# A nanobody against a phage BRCT domain

Our target is a BRCT domain-containing protein from unclassified Caudoviricetes.

Target sequence: MTDVLSTPHIFKGKYIAITGVFELYTRYELQRAIKQLGGRVATVIDKRISFLLAGDDPGRRLVEAQRFGIRIVREDELIHLLGLKGHVSEIKTPDRQDP

Starting nanobody, numbered sequentially like the target: QVQLQESGGGLVQAGGSLRLSCAASGSISSINAAGWYRQAPGKEREFVAGITRKGITLYADSVKGRFTISRDNAKNTVYLQMNSLKPEDTAVYYCAVSTVRRTRIRRILNGNMNYWGQGTQVTVSS

The predicted pose of the binder on its target:
């Protein structure tokens, strides 16, 4: 983990909003992942937002984010940005799952 | 219920390629995600690759760029194309599927899957 830890994640210090429905993630899991990576979850779309995580049926929040020039991250890109974080530390976590 | 049958394993020299197949039968309309897992002697089973109903693919870091998961819905078959094989890829490979309607990433990565195949041996020699 040494080289990865020496380079901050692109979410670190950033405001990130979430909209729409994701196949692989609950909203809670996304909020937790953002916080663990050093980001902050935003509930309002404004110019402070660096990323909008947009699932299916993202609604008006997508339009608002596009108006501000906010980077839109769809689920397939999101998986790459989050990586297999924690839950696949050595591919297996056989008996311990935290809520 | 769902039955899974893997095929395509075998012995191959390092640098070679193999294509694994996983044919699904039975109550296949309930499948929401599929994955490949492997277990080498003396090690715990580990996630290799996964694919969701929407076609989103997942790969363990150790195989990314070398392995490709895909599926053929008409044949109800999931494939694992394995290129640039290394001795470290030697393992029994298992296909598994989830029937959970919203199969989340944690379930797939942890191998919390509903139905499993019997496994196929892949041996990569130096």
């Amino acid at each position: 983990m040494t080289d990865v830890l020496s380079t901050p994640h692109i979410f670190k210090g950033k405001y990130i909003a979430i909209t729409g429905v994701f196949e692989l993630y609950t909203r809670y899991e996304l909020q937790r992942a953002i916080k663990q990576l050093g980001g902050r979850v935003a509930t309002v779309i404004d110019k402070r937002i660096s990323f909008l995580l947009a699932g299916d049926d993202p609604g008006r929040r997508l339009v608002e984010a596009q108006r501000f020039g906010i980077r839109i991250v769809r689920e397939d890109e999101l998986i790459h940005l989050l990586g297999l974080k924690g839950h696949v530390s050595e591919i297996k976590t056989p008996d311990r799952q935290d809520p | 219920q769902v039955q899974l049958q893997e095929s395509g394993g075998g012995l191959v020299q390092a640098g070679g390629s193999l294509r694994l197949s996983c044919a699904a039968s039975g109550s296949i309309s309930s499948i929401n995600a599929a994955g490949w897992y492997r277990q080498a002697p003396g090690k715990e089973r580990e996630f290799v690759a996964g694919i969701t109903r929407k076609g989103i693919t997942l790969y363990a870091d150790s195989v990314k760029g070398r392995f490709t998961i895909s599926r053929d819905n008409a044949k109800n078959t999931v494939y694992l194309q394995m290129n640039s094989l290394k001795p470290e890829d030697t393992a029994v490979y298992y296909c598994a599927v989830s029937t959970v309607r919203r199969t989340r990433i944690r379930r797939i990565l942890n191998g919390n899957m509903n139905y499993w195949g019997q496994g196929t041996q892949v041996t990569v020699s130096s």

Every structure and binding outcome we discuss is a computed prediction rather than a measurement.

## p.Thr103Leu/p.Leu109Val

We begin in the binder's CDR3, where Thr103 grazes target Glu23 and Leu24, and Leu109 rests against target Leu84 and Val88. The p.Thr103Leu/p.Leu109Val mutant should bind about as well as the starting design, which remains the running best.

Leu103 now packs against Glu23 and Leu24, and Val109 keeps its predecessor's partners. As the pose shifts, binder Ile105 gains packing, but binder Arg104 loses hydrogen bonds to the target's Phe22 and Glu23 backbone. Perhaps gains and losses cancel.

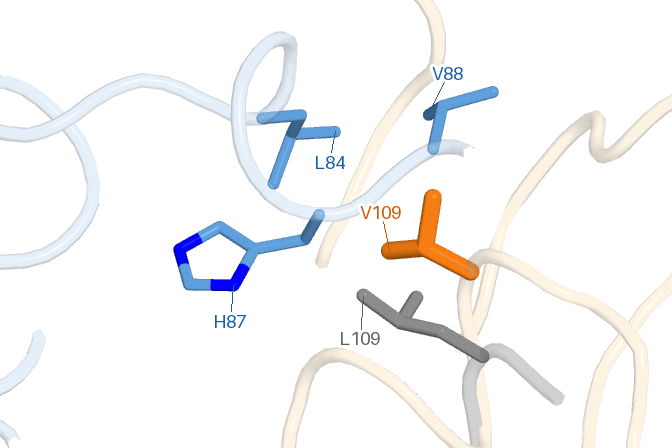
Here is p.Leu109Val, with the old side chain gray, the new one orange, and target Leu84, His87 and Val88 blue. Each close-up shows one of several predicted models, with close polar atoms joined by dashes; some don't hold up in repeat predictions, and the text doesn't count them.

## p.Tyr59His

Binder Tyr59, in CDR2, only brushes target Leu84. Introduced into the binder, p.Tyr59His improves the predicted affinity, and we carry it forward.

The smaller, more polar histidine touches Leu84 just as lightly, so the contacts don't explain the gain.

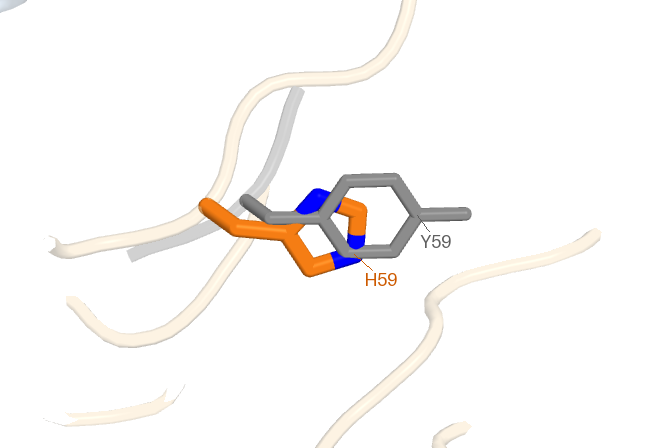
This is p.Tyr59His, with no target residue close enough to draw.

## p.Asn32Asp/p.Lys54Ser/p.Ile108Leu/p.Asn112Glu

In CDR2, binder Lys54 packs against target Glu23, bonds to it through the backbone, and forms a salt bridge with target Asp56. Binder Asn32, in CDR1, skims Glu23. In CDR3, Ile108 skims target Leu24, and Asn112 has no steady partner. Make all four replacements, and the predicted hold tightens. This is our new running best.

Ser54 gives up the salt bridge but keeps the backbone bond and adds another hydrogen bond to Glu23. Leu108 remains marginal, neither Asp32 nor Glu112 makes steady contact, and the pose shifts, parting binder Leu58 from target Ile79. A small hydroxyl may suit Glu23's carboxylate, but we can't credit any one replacement.

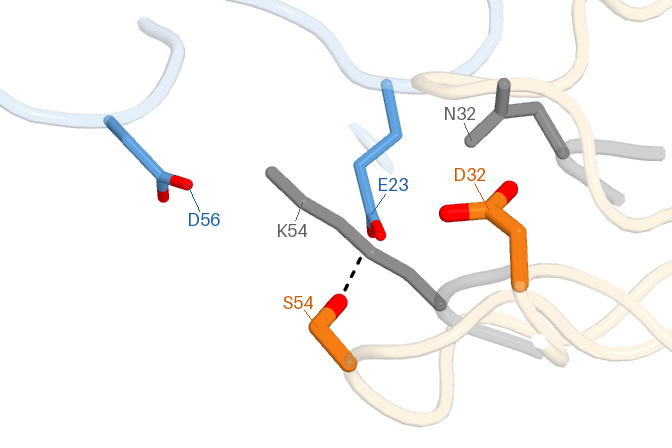
We see p.Lys54Ser and p.Asn32Asp with target Glu23 and Asp56.

## p.Arg104Val

Binder Arg104, in CDR3, hydrogen-bonds to the backbone of target Phe22, Glu23 and Tyr25, and packs along Leu24, Tyr25 and Thr26. The p.Arg104Val mutant should bind far less tightly than the running best, so arginine stays.

No reliable pose emerges. Valine has neither arginine's reach nor its hydrogen-bond donors, and this target loop probably needs both.

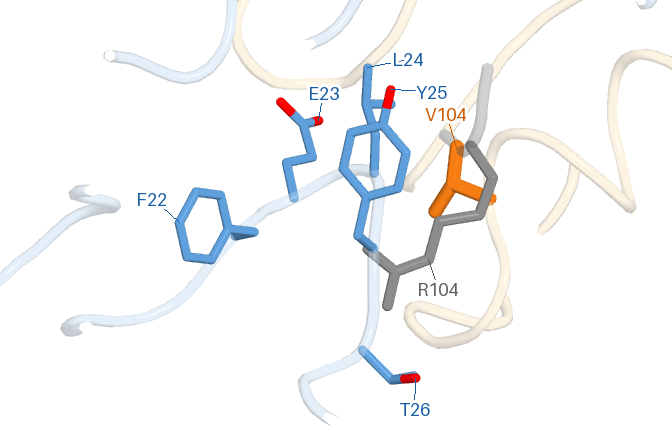
This view shows p.Arg104Val with the target stretch from Phe22 to Thr26.

## p.Arg53Phe/p.Ser54Glu/p.Leu109Val/p.Asn110His

In the binder's CDR2, Arg53 lightly touches target Glu23, while Ser54 hydrogen-bonds to it. In CDR3, Leu109 lies against target Leu84 and His87, and Asn110 grazes Val88. Together, these replacements severely compromise the predicted affinity, and we keep none.

Again there is no dependable pose. Glu54 would put a negative charge beside the target's Glu23, so repulsion is plausible, though the other replacements could contribute.

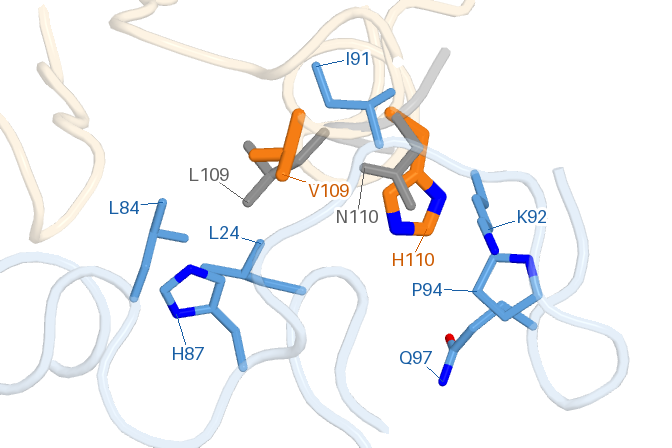
Here are p.Leu109Val and p.Asn110His, with target residues including Leu84, His87 and Ile91.

## p.Thr99Leu

Binder Thr99, in CDR3, has no lasting contact with the target. Change it to leucine, and the predicted hold is neither tighter nor looser. The running best stands.

Leu99 finds no partner either, which probably explains the tolerance. The pose shifts, bringing binder Leu58 onto target Ile79 and binder Leu109 onto target Val88, without evident benefit.

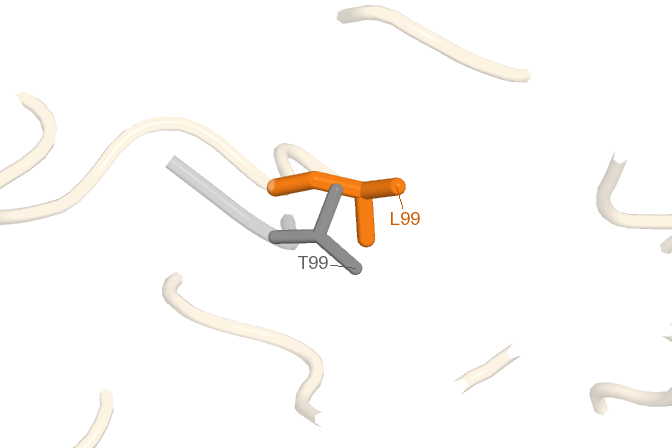
This is p.Thr99Leu, with no target residue within drawing range.

## p.Ile56Gln

Binder Ile56, in CDR2, leans on Glu75 and Asp76 in a target helix. The p.Ile56Gln mutant should bind less tightly than the running best, and we set it aside.

Gln56 hydrogen-bonds to target Glu23 and packs against Glu75 and Ile79, while binder framework residue Phe47 meets target Leu84. So a new hydrogen bond is no guarantee. Isoleucine's compact, nonpolar shape may fit better than a flexible amide that must shed water.

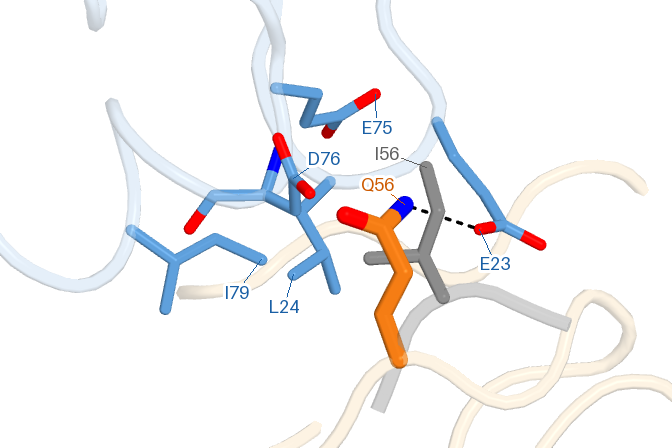
We see p.Ile56Gln among target Glu23, Glu75, Asp76 and Ile79.

## p.Ile105Val

Binder Ile105, in CDR3, shares a backbone-to-backbone hydrogen bond with target Leu24 and packs against Leu24, Tyr25 and His87. Introducing p.Ile105Val lowers the predicted affinity, so we keep isoleucine.

Valine preserves these contacts except for His87. Being one carbon smaller, it probably fills the space less completely.

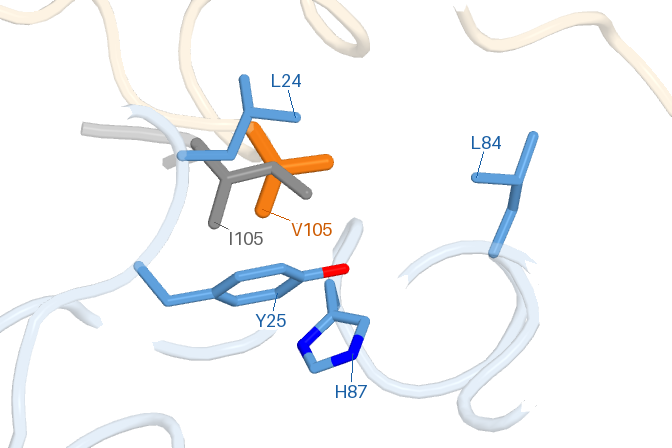
Here is p.Ile105Val with target Leu24, Tyr25, Leu84 and His87.

## p.Ile28Thr/p.Thr57Pro

Binder Ile28, in CDR1, makes no steady target contact, and Thr57, in CDR2, just reaches target Ile79. Replace both, and the predicted hold is tighter. Both enter the running best.

Thr28 and Pro57 are as peripheral as their predecessors, so contacts offer no explanation. Proline might steady CDR2 by restricting its backbone, but we haven't separated the two replacements.

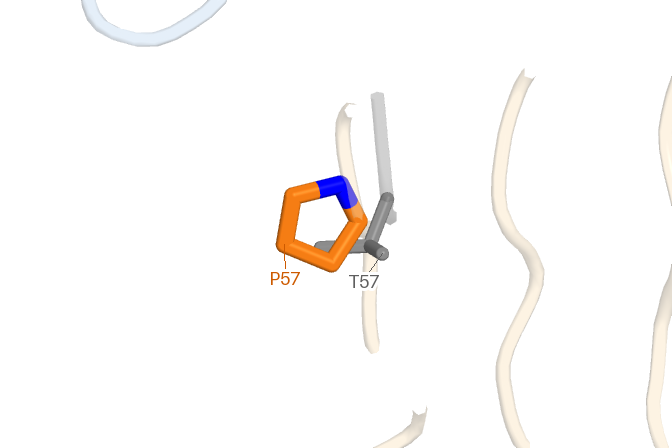
This is p.Thr57Pro, with no target residue near enough to appear.

## p.Arg53His/p.Ile56Arg

In CDR2, binder Arg53 makes a backbone hydrogen bond to target Glu23, and Ile56 sits against target Glu75 and Asp76. The p.Arg53His/p.Ile56Arg mutant should bind much less tightly than the running best, and is dropped.

His53 keeps the backbone bond, and Arg56 forms salt bridges with Glu23 and Asp76. But the pose shifts: binder Arg102 leaves target Val21, and binder Arg104 leaves target Thr26. Like glutamine, a long polar residue at 56 may fit poorly, although His53 could share responsibility.

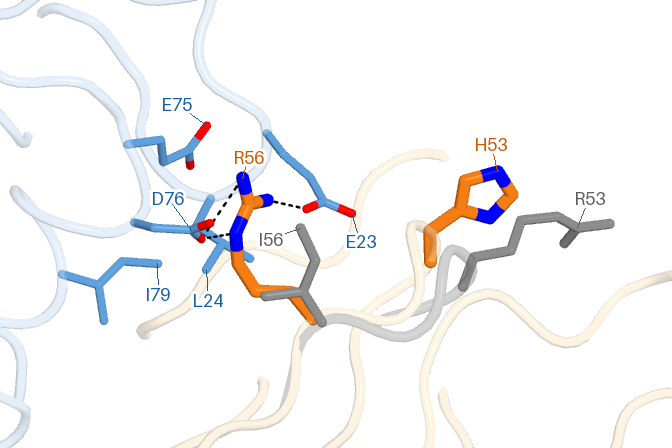
We see p.Ile56Arg and p.Arg53His near target Glu23, Glu75 and Asp76, with the old binder laid onto the new pose.

## p.Arg104Tyr/p.Arg106Leu

Besides bonding to and packing along the target's Phe22–Thr26 loop, binder Arg104 now has a salt bridge with target Asp98. Nearby in CDR3, Arg106 grazes target Ser89 and Ile91. This pair of replacements compromises the predicted affinity, and the running best is unchanged.

Tyr104 retains the packing but loses the hydrogen bonds and salt bridge. Leu106 settles against target His87 and Ile91, and binder Arg102 trades its packing on target Val21 for a bond to Phe22's backbone. Bulk probably substitutes for only part of what Arg104 does.

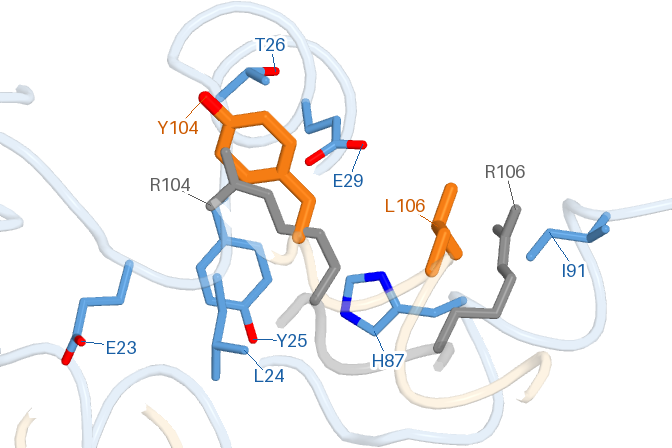
Here are p.Arg104Tyr and p.Arg106Leu, with target residues including Leu24, Tyr25, Thr26, His87 and Ile91.

## p.Thr52Ile/p.Leu58Ile/p.Arg102Gly/p.Leu109Lys

In CDR2, binder Thr52 hydrogen-bonds to target Glu23 and packs against it and Leu24, while Leu58 brushes target Leu24, Ile79 and Leu84. In CDR3, Arg102 rests on target Val21, and Leu109 on Leu84. With all four changed, the predicted hold is far looser, and we discard the set.

There is no trustworthy pose to inspect. We have removed a hydroxyl at 52, stripped the side chain from 102, and put a charge at the nonpolar contact made by 109. Any of these could matter.

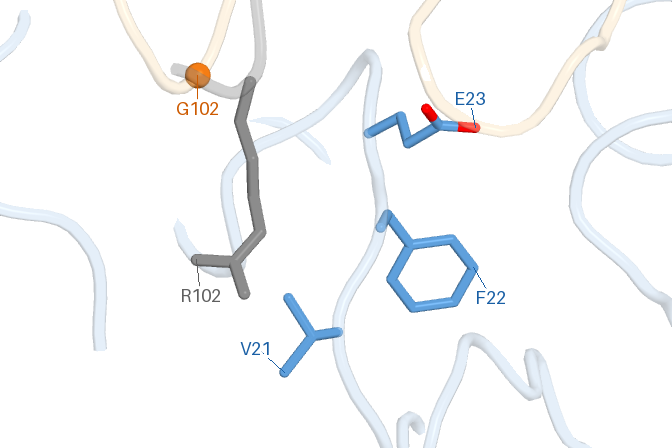
This shows p.Arg102Gly with target Val21, Phe22 and Glu23, the mutant laid onto the earlier design's pose.

## p.His59Phe/p.Thr103Ile

Binder His59, in CDR2, skims target Leu84, and Thr103, in CDR3, skims target Glu23 and Leu24. The p.His59Phe/p.Thr103Ile mutant should bind less tightly than the running best, so neither is kept.

Both new residues remain marginal. Binder Arg104 gains a salt bridge with target Glu29 but loses its bonds to Phe22 and Glu23 and its packing on Leu24. Similar losses were tolerated in the Leu103 mutant, so they can't be the whole explanation. Giving up His59 may also matter.

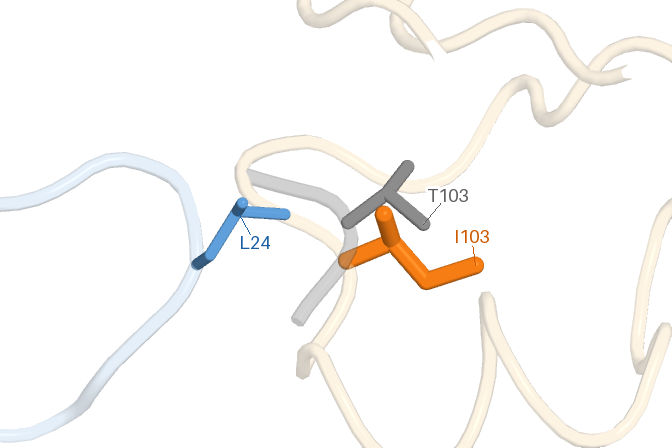
We see p.Thr103Ile beside target Leu24, with the old binder laid onto the new pose.

## p.Arg104Asn

Binder Arg104, remember, engages both the target's Phe22–Thr26 loop and its Asp98. Introducing p.Arg104Asn sharply reduces the predicted affinity, and arginine remains.

Asn104 merely grazes target Leu24 and Glu29. It can donate hydrogen bonds, but it is short and uncharged. Taken with valine and tyrosine, this suggests the site wants length and donors together, probably helped by positive charge.

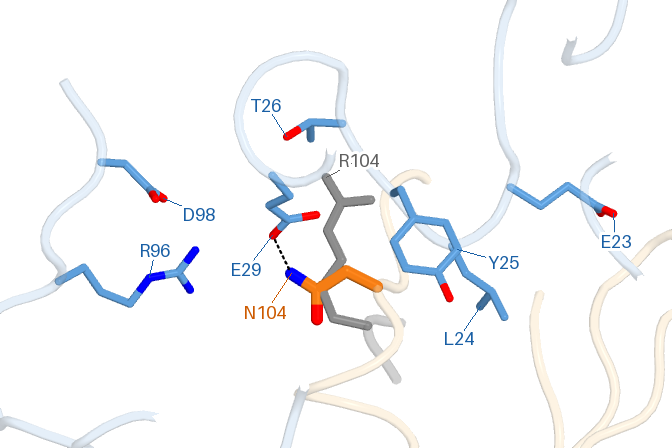
Here is p.Arg104Asn, with target residues including Leu24, Tyr25, Glu29 and Asp98.

## p.Arg53Asp/p.Ser54Lys/p.Leu108Tyr/p.Leu109Ile

Binder Arg53 and Ser54 both hydrogen-bond to target Glu23 from CDR2. In CDR3, Leu108 grazes target Leu24, and Leu109 packs against Leu84. Make these four replacements, and the predicted hold is much looser. None goes forward.

Lys54 forms salt bridges with target Glu23 and Asp56, Tyr108 packs against Leu24, and Ile109 keeps Leu84. However, Asp53 has no steady contact, and binder Thr52 lets go of Glu23. Since the starting design already had Lys54, we might suspect repulsion between Asp53 and Glu23, though that replacement isn't isolated.

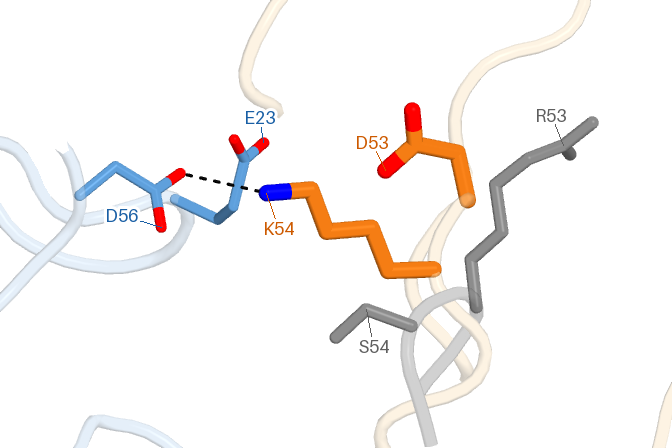
This view shows p.Ser54Lys and p.Arg53Asp with target Glu23 and Asp56.

## p.Ile105Val

We revisit this replacement with Thr28 and Pro57 in the binder. Ile105 still bonds to target Leu24 and nestles against Leu24, Tyr25 and His87. The mutant should bind less tightly than the running best, so isoleucine stays.

This time the pose shifts and Val105 keeps every partner, including His87. Losing His87 therefore can't account for both results, and a less snug fit remains the likelier reason.

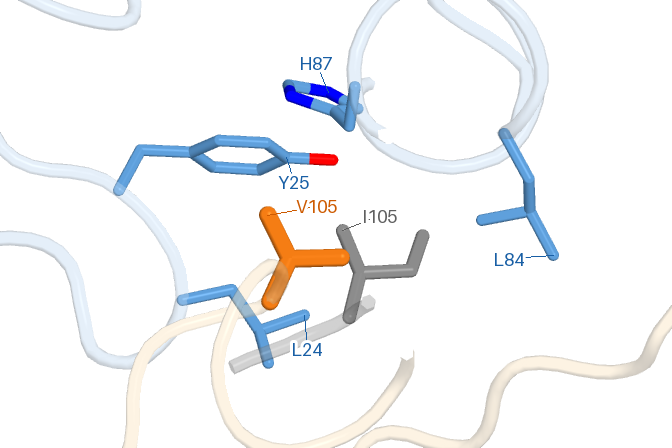
We see p.Ile105Val amid target Leu24, Tyr25, Leu84 and His87.

## p.Thr52Asn/p.Ser54Gly

Binder Thr52 and Ser54 both hydrogen-bond to target Glu23 from CDR2, and Thr52 also packs against Glu23 and Leu24. Introduced together, these replacements greatly weaken the predicted affinity, and we keep neither.

Asn52 only brushes those residues, Gly54 has no steady contact, and binder Arg53 loses its backbone bond to Glu23. Binder Arg102 picks up a salt bridge to Glu23, apparently without compensating. Removing both hydroxyls and loosening the backbone probably undoes CDR2's grip.

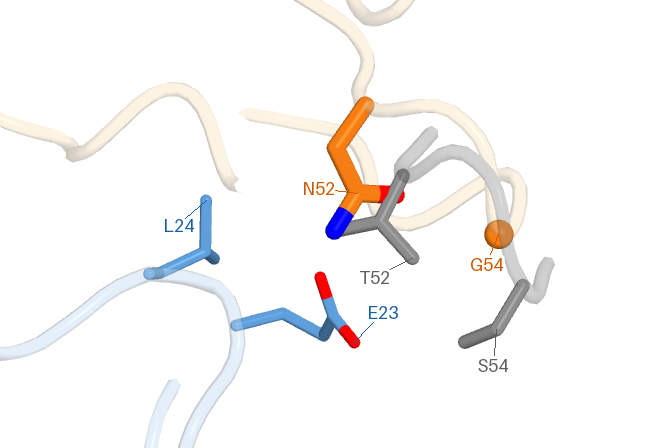
Here are p.Thr52Asn and p.Ser54Gly with target Glu23 and Leu24.

## p.Ile56Thr/p.Leu58Asp/p.Arg102Lys/p.Thr103Asn

In CDR2, binder Ile56 lies against target Glu75 and Asp76, and Leu58 skims Leu24, Ile79 and Leu84. In CDR3, Arg102 packs against target Val21, and Thr103 skims Glu23 and Leu24. Change all four, and the predicted hold is far looser, leaving the running best in place.

No convincing pose emerges. Asp58 would bring charge to a nonpolar patch, and Thr56 would offer less hydrophobic surface, but we can't apportion the loss.

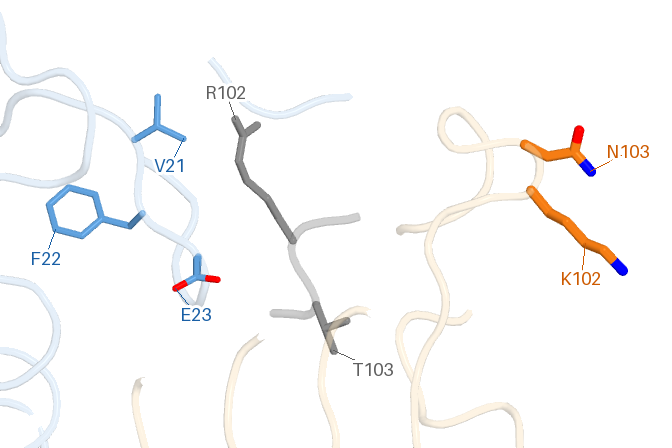
This shows p.Thr103Asn and p.Arg102Lys with target Val21, Phe22 and Glu23, the mutant laid onto the earlier design's pose.

## The final design

Our best design overall carries p.Ile28Thr/p.Asn32Asp/p.Lys54Ser/p.Thr57Pro/p.Tyr59His/p.Ile108Leu/p.Asn112Glu. It is predicted to bind far better than the starting nanobody, with a confidently modelled interface.

Final sequence: QVQLQESGGGLVQAGGSLRLSCAASGSTSSIDAAGWYRQAPGKEREFVAGITRSGIPLHADSVKGRFTISRDNAKNTVYLQMNSLKPEDTAVYYCAVSTVRRTRIRRLLNGEMNYWGQGTQVTVSS

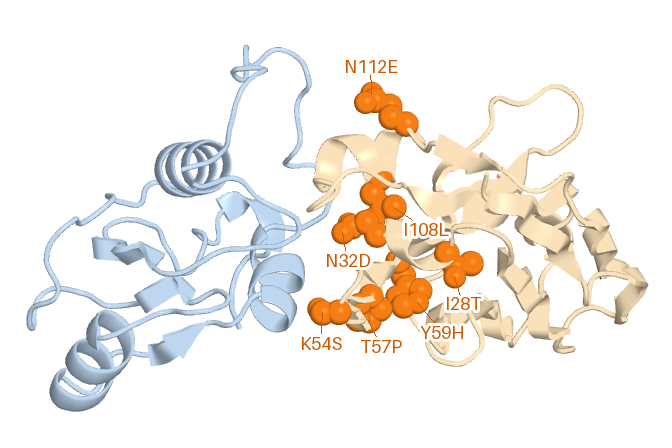
Here is the whole complex, target pale blue and binder pale orange, with side chains that differ from the start as orange spheres.

So what does this target want? The predictions favor gripping its Val21–Thr26 loop with both CDR2 and CDR3. From CDR2, they favor small hydroxyl residues, Thr52 and Ser54, around target Glu23, supported by Arg53's backbone. They also favor nonpolar Ile56 against the target helix, despite its acidic neighbors.

From CDR3, they favor Arg104, whose long, charged side chain reaches the target's backbone and Asp98, and Ile105, filling the space by target Leu24, Tyr25 and His87. At the edges, binder Arg102 covers target Val21, and hydrophobic Leu109 covers target Leu84. His59 is also favored, for reasons the contacts don't reveal.

The predictions argue against shortening binder residues 104 or 105, or making 56 long and polar. More tentatively, because these came in combinations, they discourage acidic residues at 53 or 54 and charges at 58 or 109. And a new salt bridge offers little predicted benefit when it comes with a weaker grip on that central loop.